The target is an ABM domain-containing protein.

Target sequence: MNLRVGRRTGFMIPNPADTKNPSKTRGENMFARVTTLPFLVEKYDEGVRIFKESVVPAAKAQKGFRAAFLLGNRKDGRGLALTFWDDEASAVANEENLYYQEQLIKFLPNFTSDPIREGFEVVVEAR

Starting nanobody sequence: QVQLQESGGGLVQAGGSLRLSCAVSGSIENIIANGWYRQAPGKQREFVASILPSGSTFYRDSVKGRFTISRDNAKNTVYLQMNSLKPEDTAVYYCNALVTYRSPNDRFKIYWGQGTQVTVSS

Predicted complex (target, then binder):
């Protein structure tokens, strides 16, 4: 019966700082919350207003908030709310404190269909 | 599936009061918000009030202090007590339920009642 234990042999890194991944120190593993906002075309501007005037200020008050974007297609009313957080725990916390529900209920009469919310780790960032 | 039935609308003089009721039935276990919305002739449907399972309540600014949303869990009924009514409150009032289903992402379903007319005469 042979059990082999993995071990590090003969490899030394003299400067630990060279092995650190800078993307893993600050802002790494941002977490995105993506929510569909399927606006009626005639209610598109009202949806944008609610996001700008209510969602954004409230989101900025939450711990871990990094950024928010509302993507929109005026031709068919499709909206996509993107919020970015320091990490998944920060995003989940705003859901657990009922903050998310408070914002979503303001949009309900403006939708053509039911919204979907998804979470994503930000794996590539470029500016 | 969730079914919603409003009642309690009618004609009332300005300054008067009405209480709307919304009987909620069906698969109520996943409701994450109950609410009241209204639509006046020629206007868009707008938010009025909402109550969460926690008991937290939210109101449109123009009705704060005059309207109160509440829920009787034993009767599965949501109420809207409307006091100090104004002609501007004239509308069809709709109750709704926001339901969540998880698989594999959060999906929401919005159920609407048929509406009840509230008319406030000056």

The structures and binding effects described here, however plausible, are computed predictions rather than measurements.

## Mutant 1: S50D, R107Y, I110L

S50D, R107Y and I110L in the binder: predicted to bind far more poorly than the reference, meaning the best design so far and here the starting nanobody. In that design, binder I110 in CDR3 rests against target L108 and P115, and its backbone hydrogen-bonds to target D114. Binder R107 lies against target I116, while binder S50 in CDR2 grazes target I105.

The mutant cannot be placed reliably on the target, so there are no new contacts to inspect and no single mutation to blame. None is kept.

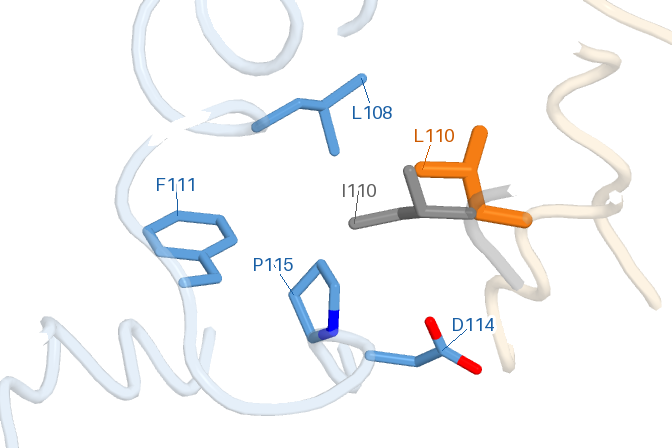
Binder I110L beside target L108, F111, D114 and P115, with the old side chain gray, the new one orange and target residues blue. Here and below, any dashes link polar atoms that lie close in one sampled model; the text goes by what most predictions agree on, which may be fewer bonds.

## Mutant 2: S56R

Model output for S56R: essentially unaltered binding to the target. Binder S56 in CDR2 only brushes target L98, whereas the long, positive arginine forms a salt bridge with target E102. Elsewhere, binder R107 loses its packing against target I116. The two effects may cancel, and surface salt bridges often yield little because both charges must shed water. The starting design remains the reference.

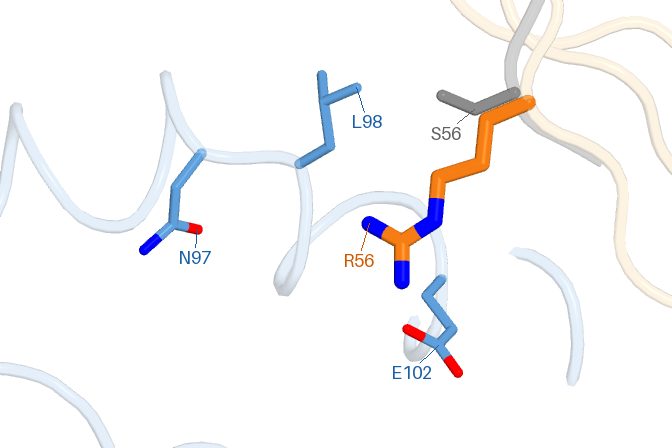
Binder S56R with target N97, L98 and E102.

## Mutant 3: A33S, F58N, N105V

The predicted interaction made by the A33S, F58N, N105V mutant gains strength over the reference. In CDR3, binder N105V gives up a hydrogen bond to target E118 but still packs there. In CDR2, binder F58N trades packing against target E102 and I105 for a glancing contact with target K106. Binder position 33 in CDR1 grazes target I105 either way.

Binder R102 also gains a salt bridge with target E95, while binder L52 leaves target Q101. The bridge may help, but with so much lost, the contacts do not readily explain the gain. All three mutations are carried forward.

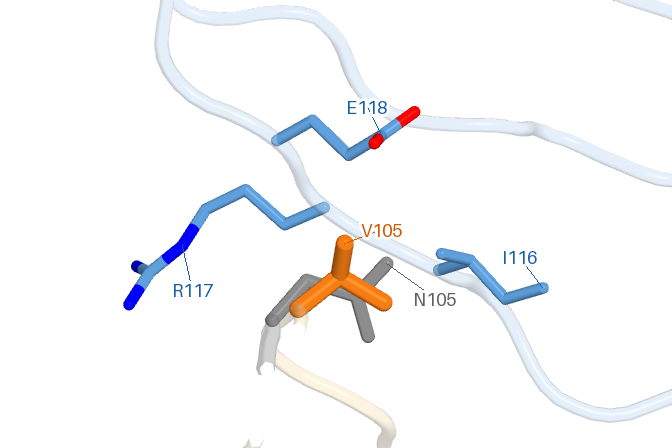
Binder N105V with target I116, R117 and E118.

## Mutant 4: D106R, F108V, K109Q

Predicted binding with D106R, F108V and K109Q worsens sharply. All three sit in a closely engaged stretch of CDR3. Binder D106 holds target R117 through a salt bridge and a backbone hydrogen bond, and binder K109 pairs with target D114. Binder F108 nestles among target Y100, L104, P115 and R117.

No dependable complex emerges. Plausibly, reversing one charge, removing another and shrinking the aromatic side chain is too much together. The reference stands.

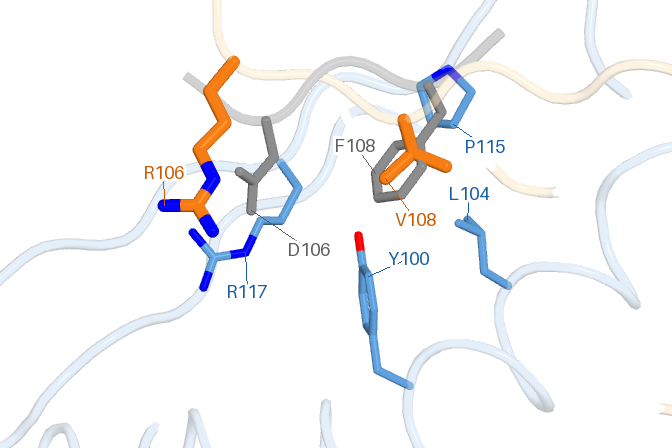
Binder F108V and D106R with target Y100, L104, P115 and R117.

## Mutant 5: N58Y, R102S, V105I

N58Y, R102S and V105I in the binder: expected to bind more poorly than the reference. Binder Y58 packs against target E102 and I105, and the isoleucine at binder position 105 reaches target I116 as well as E118. However, binder R102S in CDR3 leaves no lasting contact, removing both the salt bridge with target E95 and a close approach to the like-charged target R117.

Losing the bridge may outweigh the added packing, though this mutant cannot separate the effects. All three mutations are dropped.

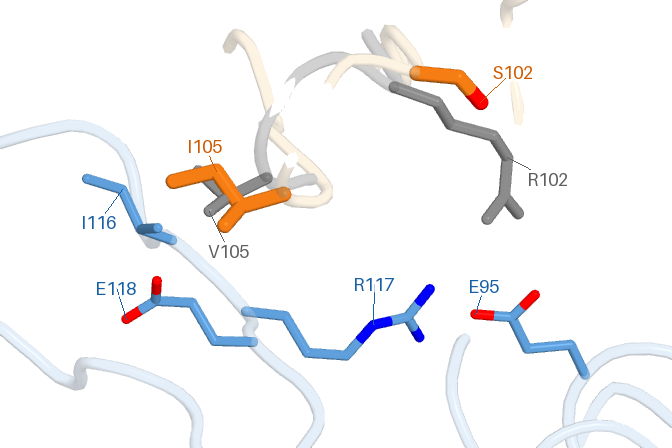
Binder V105I and R102S with target E95, I116, R117 and E118.

## Mutant 6: N34V, S56R

Model output for N34V with S56R: improved binding to the target. In the reference, binder S56 hydrogen-bonds to target E102. Arginine turns this into a salt bridge, lies along target L98 and hydrogen-bonds to the backbone of target N97. Binder position 34 in CDR1 makes no persistent target contact before or after.

Recall that S56R alone changes little in mutant 2. The arginine may sit better in this background, or V34 may help indirectly by shaping the binder. Both mutations enter the reference.

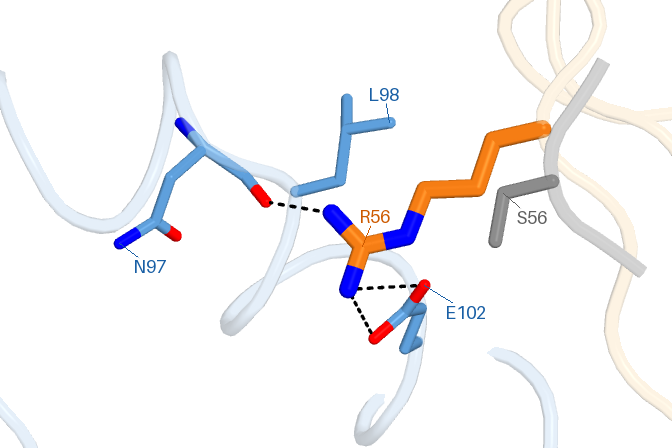
Binder S56R alongside target N97, L98 and E102.

## Mutant 7: R56S, N58R, L98F

The modelled interaction made by the R56S, N58R, L98F mutant loses much of the reference's strength. Binder R56S gives up target N97, L98 and E102, although binder R58 forms its own salt bridge with target E102. The binder's L98, in CDR3, packs against target L104 and L108, but phenylalanine there finds no stable contact.

The nanobody also docks differently, so a larger hydrophobic residue need not mean more packing, and a substitute salt bridge does not rescue this combination. Nothing is retained.

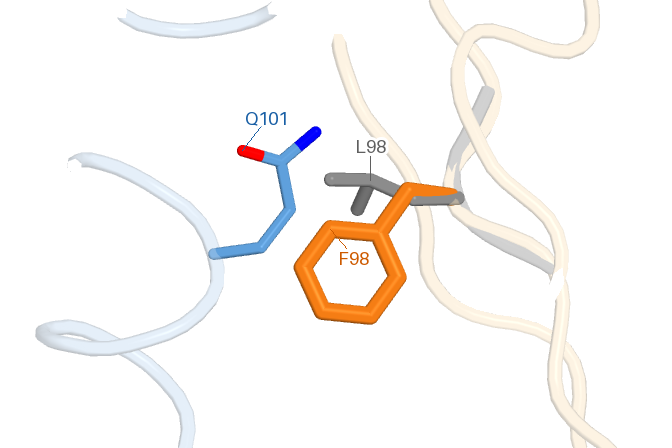
Binder L98F with target Q101, the old binder superimposed on the new pose.

## Mutant 8: D106I

Computed binding with D106I worsens greatly. Isoleucine at binder position 106 keeps the backbone hydrogen bond and the packing with target R117, but cannot form the salt bridge. Some packing around the binder's CDR1 and CDR2 also rearranges.

Because this mutation comes alone, it shows that the aspartate matters in the prediction, probably through its charge pairing with target R117. The reference keeps D106.

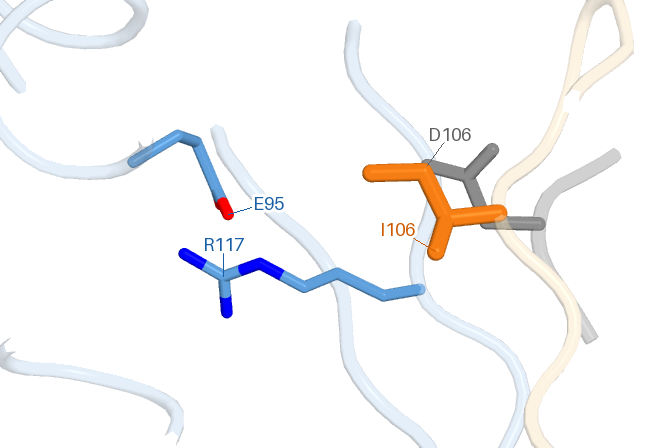
Binder D106I with target E95 and R117.

## Mutant 9: R102G, D106Y, I110L

R102G, D106Y and I110L in the binder: predicted to make a far poorer binder than the reference. Beforehand, binder R102 sits near the like-charged target R117, binder D106 pairs with that arginine, and binder I110 contacts target L108, F111 and P115.

The mutant has no trustworthy placement. Given mutant 8, losing the aspartate is a likely contributor, and glycine may also loosen CDR3. The reference is unchanged.

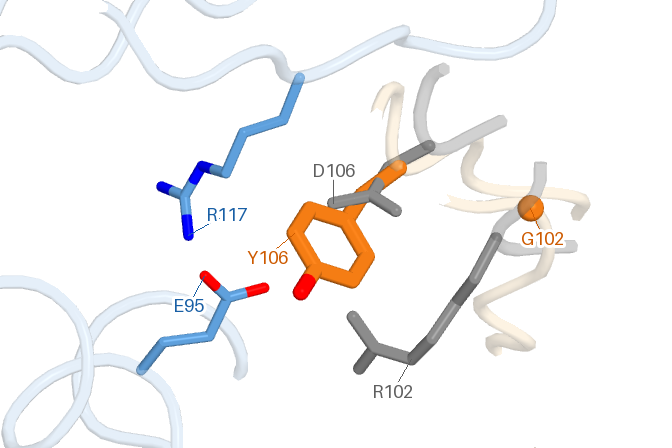
Binder D106Y and R102G with target E95 and R117.

## Mutant 10: L98W, V105N, I110K

Model output for L98W, V105N and I110K: severely impaired binding to the target. In the reference, binder L98 and I110 share a hydrophobic patch around target L108, while binder V105 rests on target I116 and E118.

The new contacts are unknown because no reliable complex is found. Tryptophan may be too bulky for the patch, and burying lysine's charge there would be costly, but neither effect is isolated. The mutations are discarded.

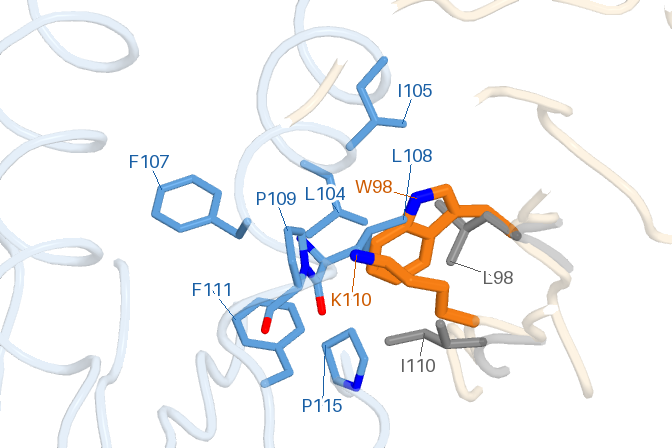
Binder L98W and I110K, laid onto the earlier design's pose, with target L104, L108, F111 and P115 among the residues shown.

## Mutant 11: L52E

The predicted interaction made by the L52E mutant is far weaker than that of the reference. Binder L52 in CDR2 packs against target L98, whereas glutamate only skims target L98 and Q101. Farther away, binder F108 loses target Y100, and binder D106 comes close to the like-charged target E95.

A carboxylate is a poor partner for leucine, which suggests that binder position 52 needs a nonpolar surface. L52E is not kept.

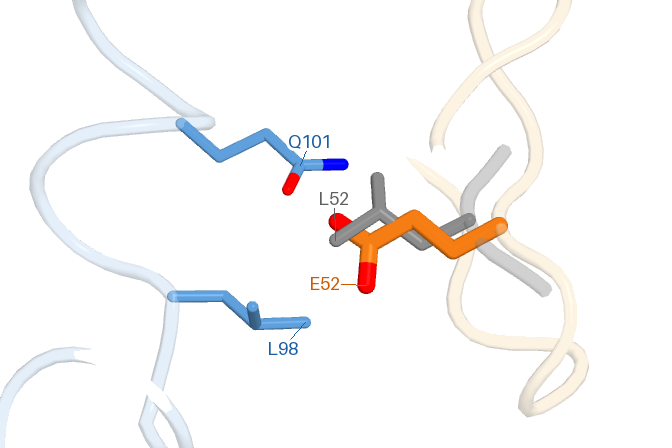
Binder L52E with target L98 and Q101.

## Mutant 12: T100Q

Predicted binding with T100Q improves. Binder T100 in CDR3 has no consistent target contact, while glutamine hydrogen-bonds to target E95. The longer side chain probably brings a hydrogen-bond donor within reach of the carboxylate, though an accompanying shift of the nanobody may also contribute. T100Q joins the reference.

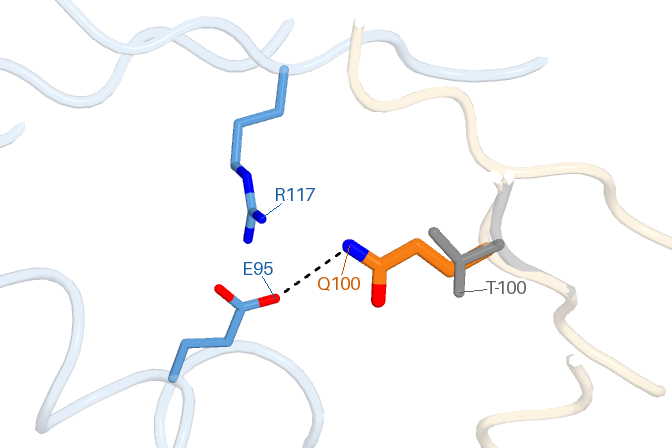
Binder T100Q with target E95 and R117, the old binder superimposed on the new pose.

## Mutant 13: S50H, D106E

S50H and D106E in the binder: expected to bind much more poorly than the reference. Binder H50 packs against target I105, which serine hardly reaches. Binder E106 preserves the aspartate's interactions with target R117 but brings its negative charge near target E95.

The nanobody shifts, and binder R56 loses its hold on target N97 and L98. Extra bulk at either site, or the charge repulsion, could be responsible. Neither mutation is carried forward.

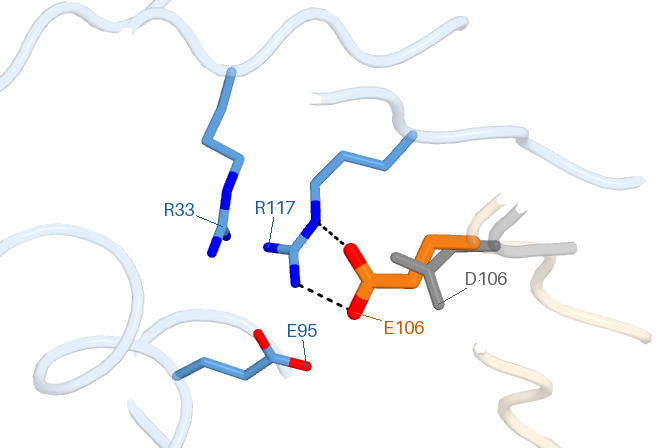
Binder D106E with target R33, E95 and R117.

## Mutant 14: S50R

Model output for S50R: impaired binding to the target. Arginine at binder position 50 turns a faint contact with target I105 into real packing. As the nanobody shifts, however, binder F47 in the framework loses target I105, binder L52 loses target L98, and binder R56 loses its hydrogen bond to target N97.

The large side chain appears to win its contact by displacing useful neighbours. Serine stays in the reference.

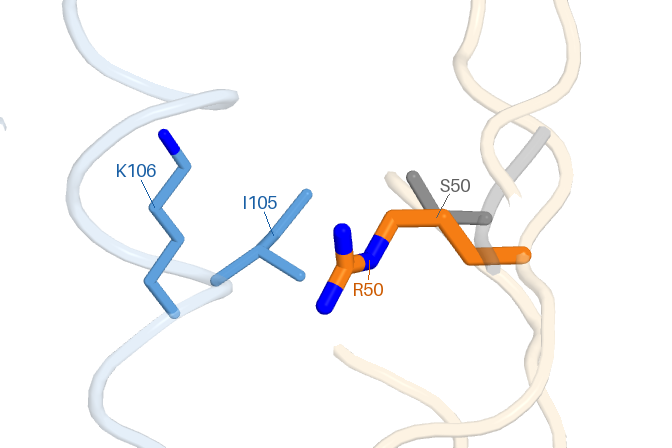
Binder S50R with target I105 and K106.

## Mutant 15: L52F, N58Y, R107V

The computed interaction made by the L52F, N58Y, R107V mutant gains strength over the reference. Binder F52 keeps leucine's contact with target L98 and extends over target Q101 and E102. Binder Y58 retains target E102 and adds packing and a hydrogen bond with target K106. Binder position 107 touches the target only lightly as either residue.

Broader coverage of the target helix by two aromatic rings is a reasonable explanation, although no mutation is isolated and N58Y also occurs in the poorer mutant 5. All three enter the reference.

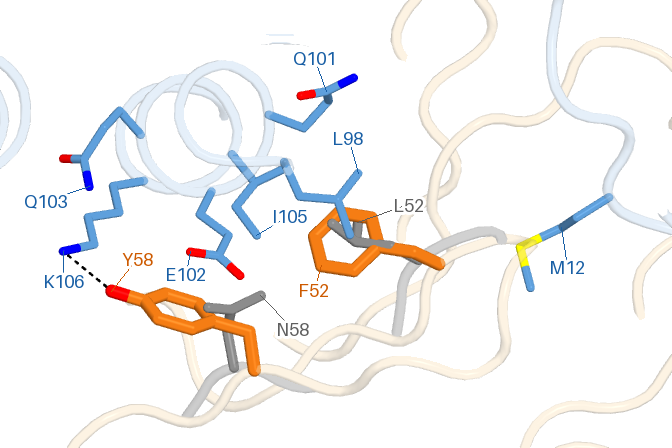
Binder L52F and N58Y with target residues including L98, Q101, E102, I105 and K106.

## Mutant 16: I28V, S50T, I110L

Modelled binding with I28V, S50T and I110L worsens sharply. Binder position 28 in CDR1 has no regular target contact either way, and binder T50 gains packing against target I105. Binder I110L keeps target L108 but loses target F111, P115 and the hydrogen bond to D114. The nanobody shifts, and binder W112 leaves target P109.

Leucine branches farther from the backbone than isoleucine and may fit this patch less well. That agrees with mutants 1 and 9, though I110L is alone in none of the three. The reference stands.

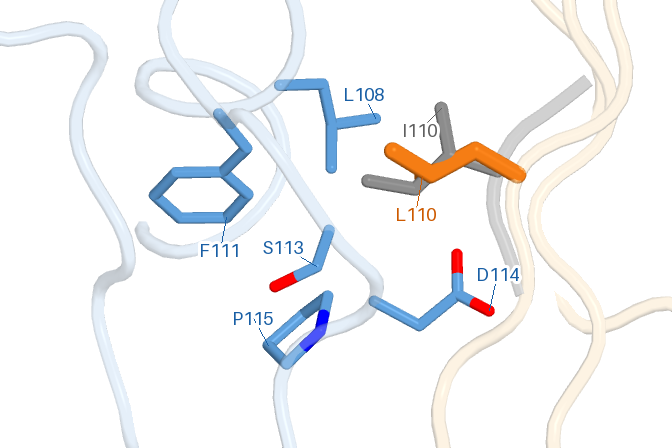
Binder I110L with target L108, F111, S113, D114 and P115.

## Mutant 17: D106E

D106E in the binder: predicted to make a far poorer binder than the reference. As in mutant 13, glutamate keeps the salt bridge, packing and backbone hydrogen bond with target R117, yet approaches the negative target E95. Again the nanobody shifts and binder R56 loses target N97 and L98.

One added methylene group is enough to do this. Together with D106I, it suggests that both charge and length matter here. Aspartate is retained.

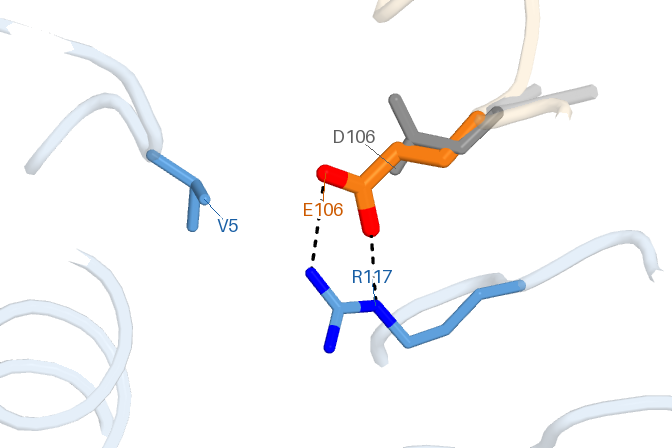
Binder D106E with target V5 and R117.

## Mutant 18: V34N, P53R, R56S

Model output for V34N, P53R and R56S: greatly impaired binding to the target. Binder positions 34 in CDR1 and 53 in CDR2 have no sustained target contact before or after. Binder R56S forfeits target N97, L98 and E102, and in the shifted complex binder Y58 lets go of target K106.

The loss of binder R56 is the most visible cause, echoing mutant 7, but replacing the proline or valine could also reshape the loops. None of these mutations is kept.

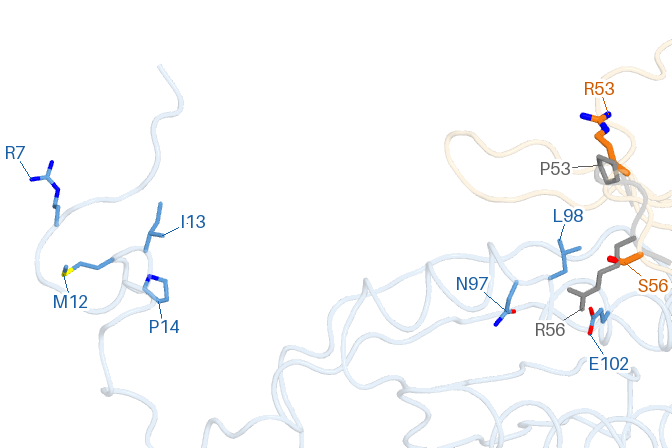
Binder R56S and P53R with target residues including N97, L98 and E102.

## The resulting design

The best design overall is mutant 15, which is predicted to bind far better than the starting nanobody. Relative to the start, it carries A33S, N34V, L52F, S56R, F58Y, T100Q, N105V and R107V.

Final sequence: QVQLQESGGGLVQAGGSLRLSCAVSGSIENIISVGWYRQAPGKQREFVASIFPSGRTYYRDSVKGRFTISRDNAKNTVYLQMNSLKPEDTAVYYCNALVQYRSPVDVFKIYWGQGTQVTVSS

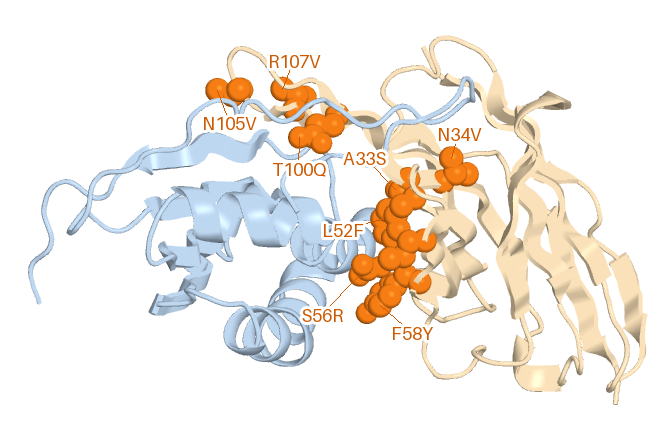
The whole final complex, with the target pale blue, the binder pale orange and side chains that differ from the start as orange spheres.

## What this target wants

Along target residues 114 to 118, the predictions favor a closely fitted CDR3. The clearest preference is a short acid, aspartate, at binder position 106, facing target R117. The best design also has a branched hydrophobic residue at binder position 105, aromatic F108, positive K109 and isoleucine at 110, though these are only varied in combinations. Near target E95, it keeps binder R102 and benefits from glutamine at binder position 100, whose hydrogen bond is not evident in the final complex.

Against target residues 97 to 106, the predictions favor aromatic rings at binder positions 52 and 58 together with arginine at 56. The hydrophobic surface of target I105, L108 and P109 is covered by binder L98 and I110 and by the framework residues Y37, R45, F47 and W112, the last four never being mutated.

The predictions disfavor lengthening or neutralizing binder D106, placing an acid at binder position 52, and crowding position 50 with a large side chain. Combinations that remove binder R56, enlarge binder L98, or replace binder F108 or I110 also fare badly. An added contact is best judged alongside what it displaces elsewhere in the interface.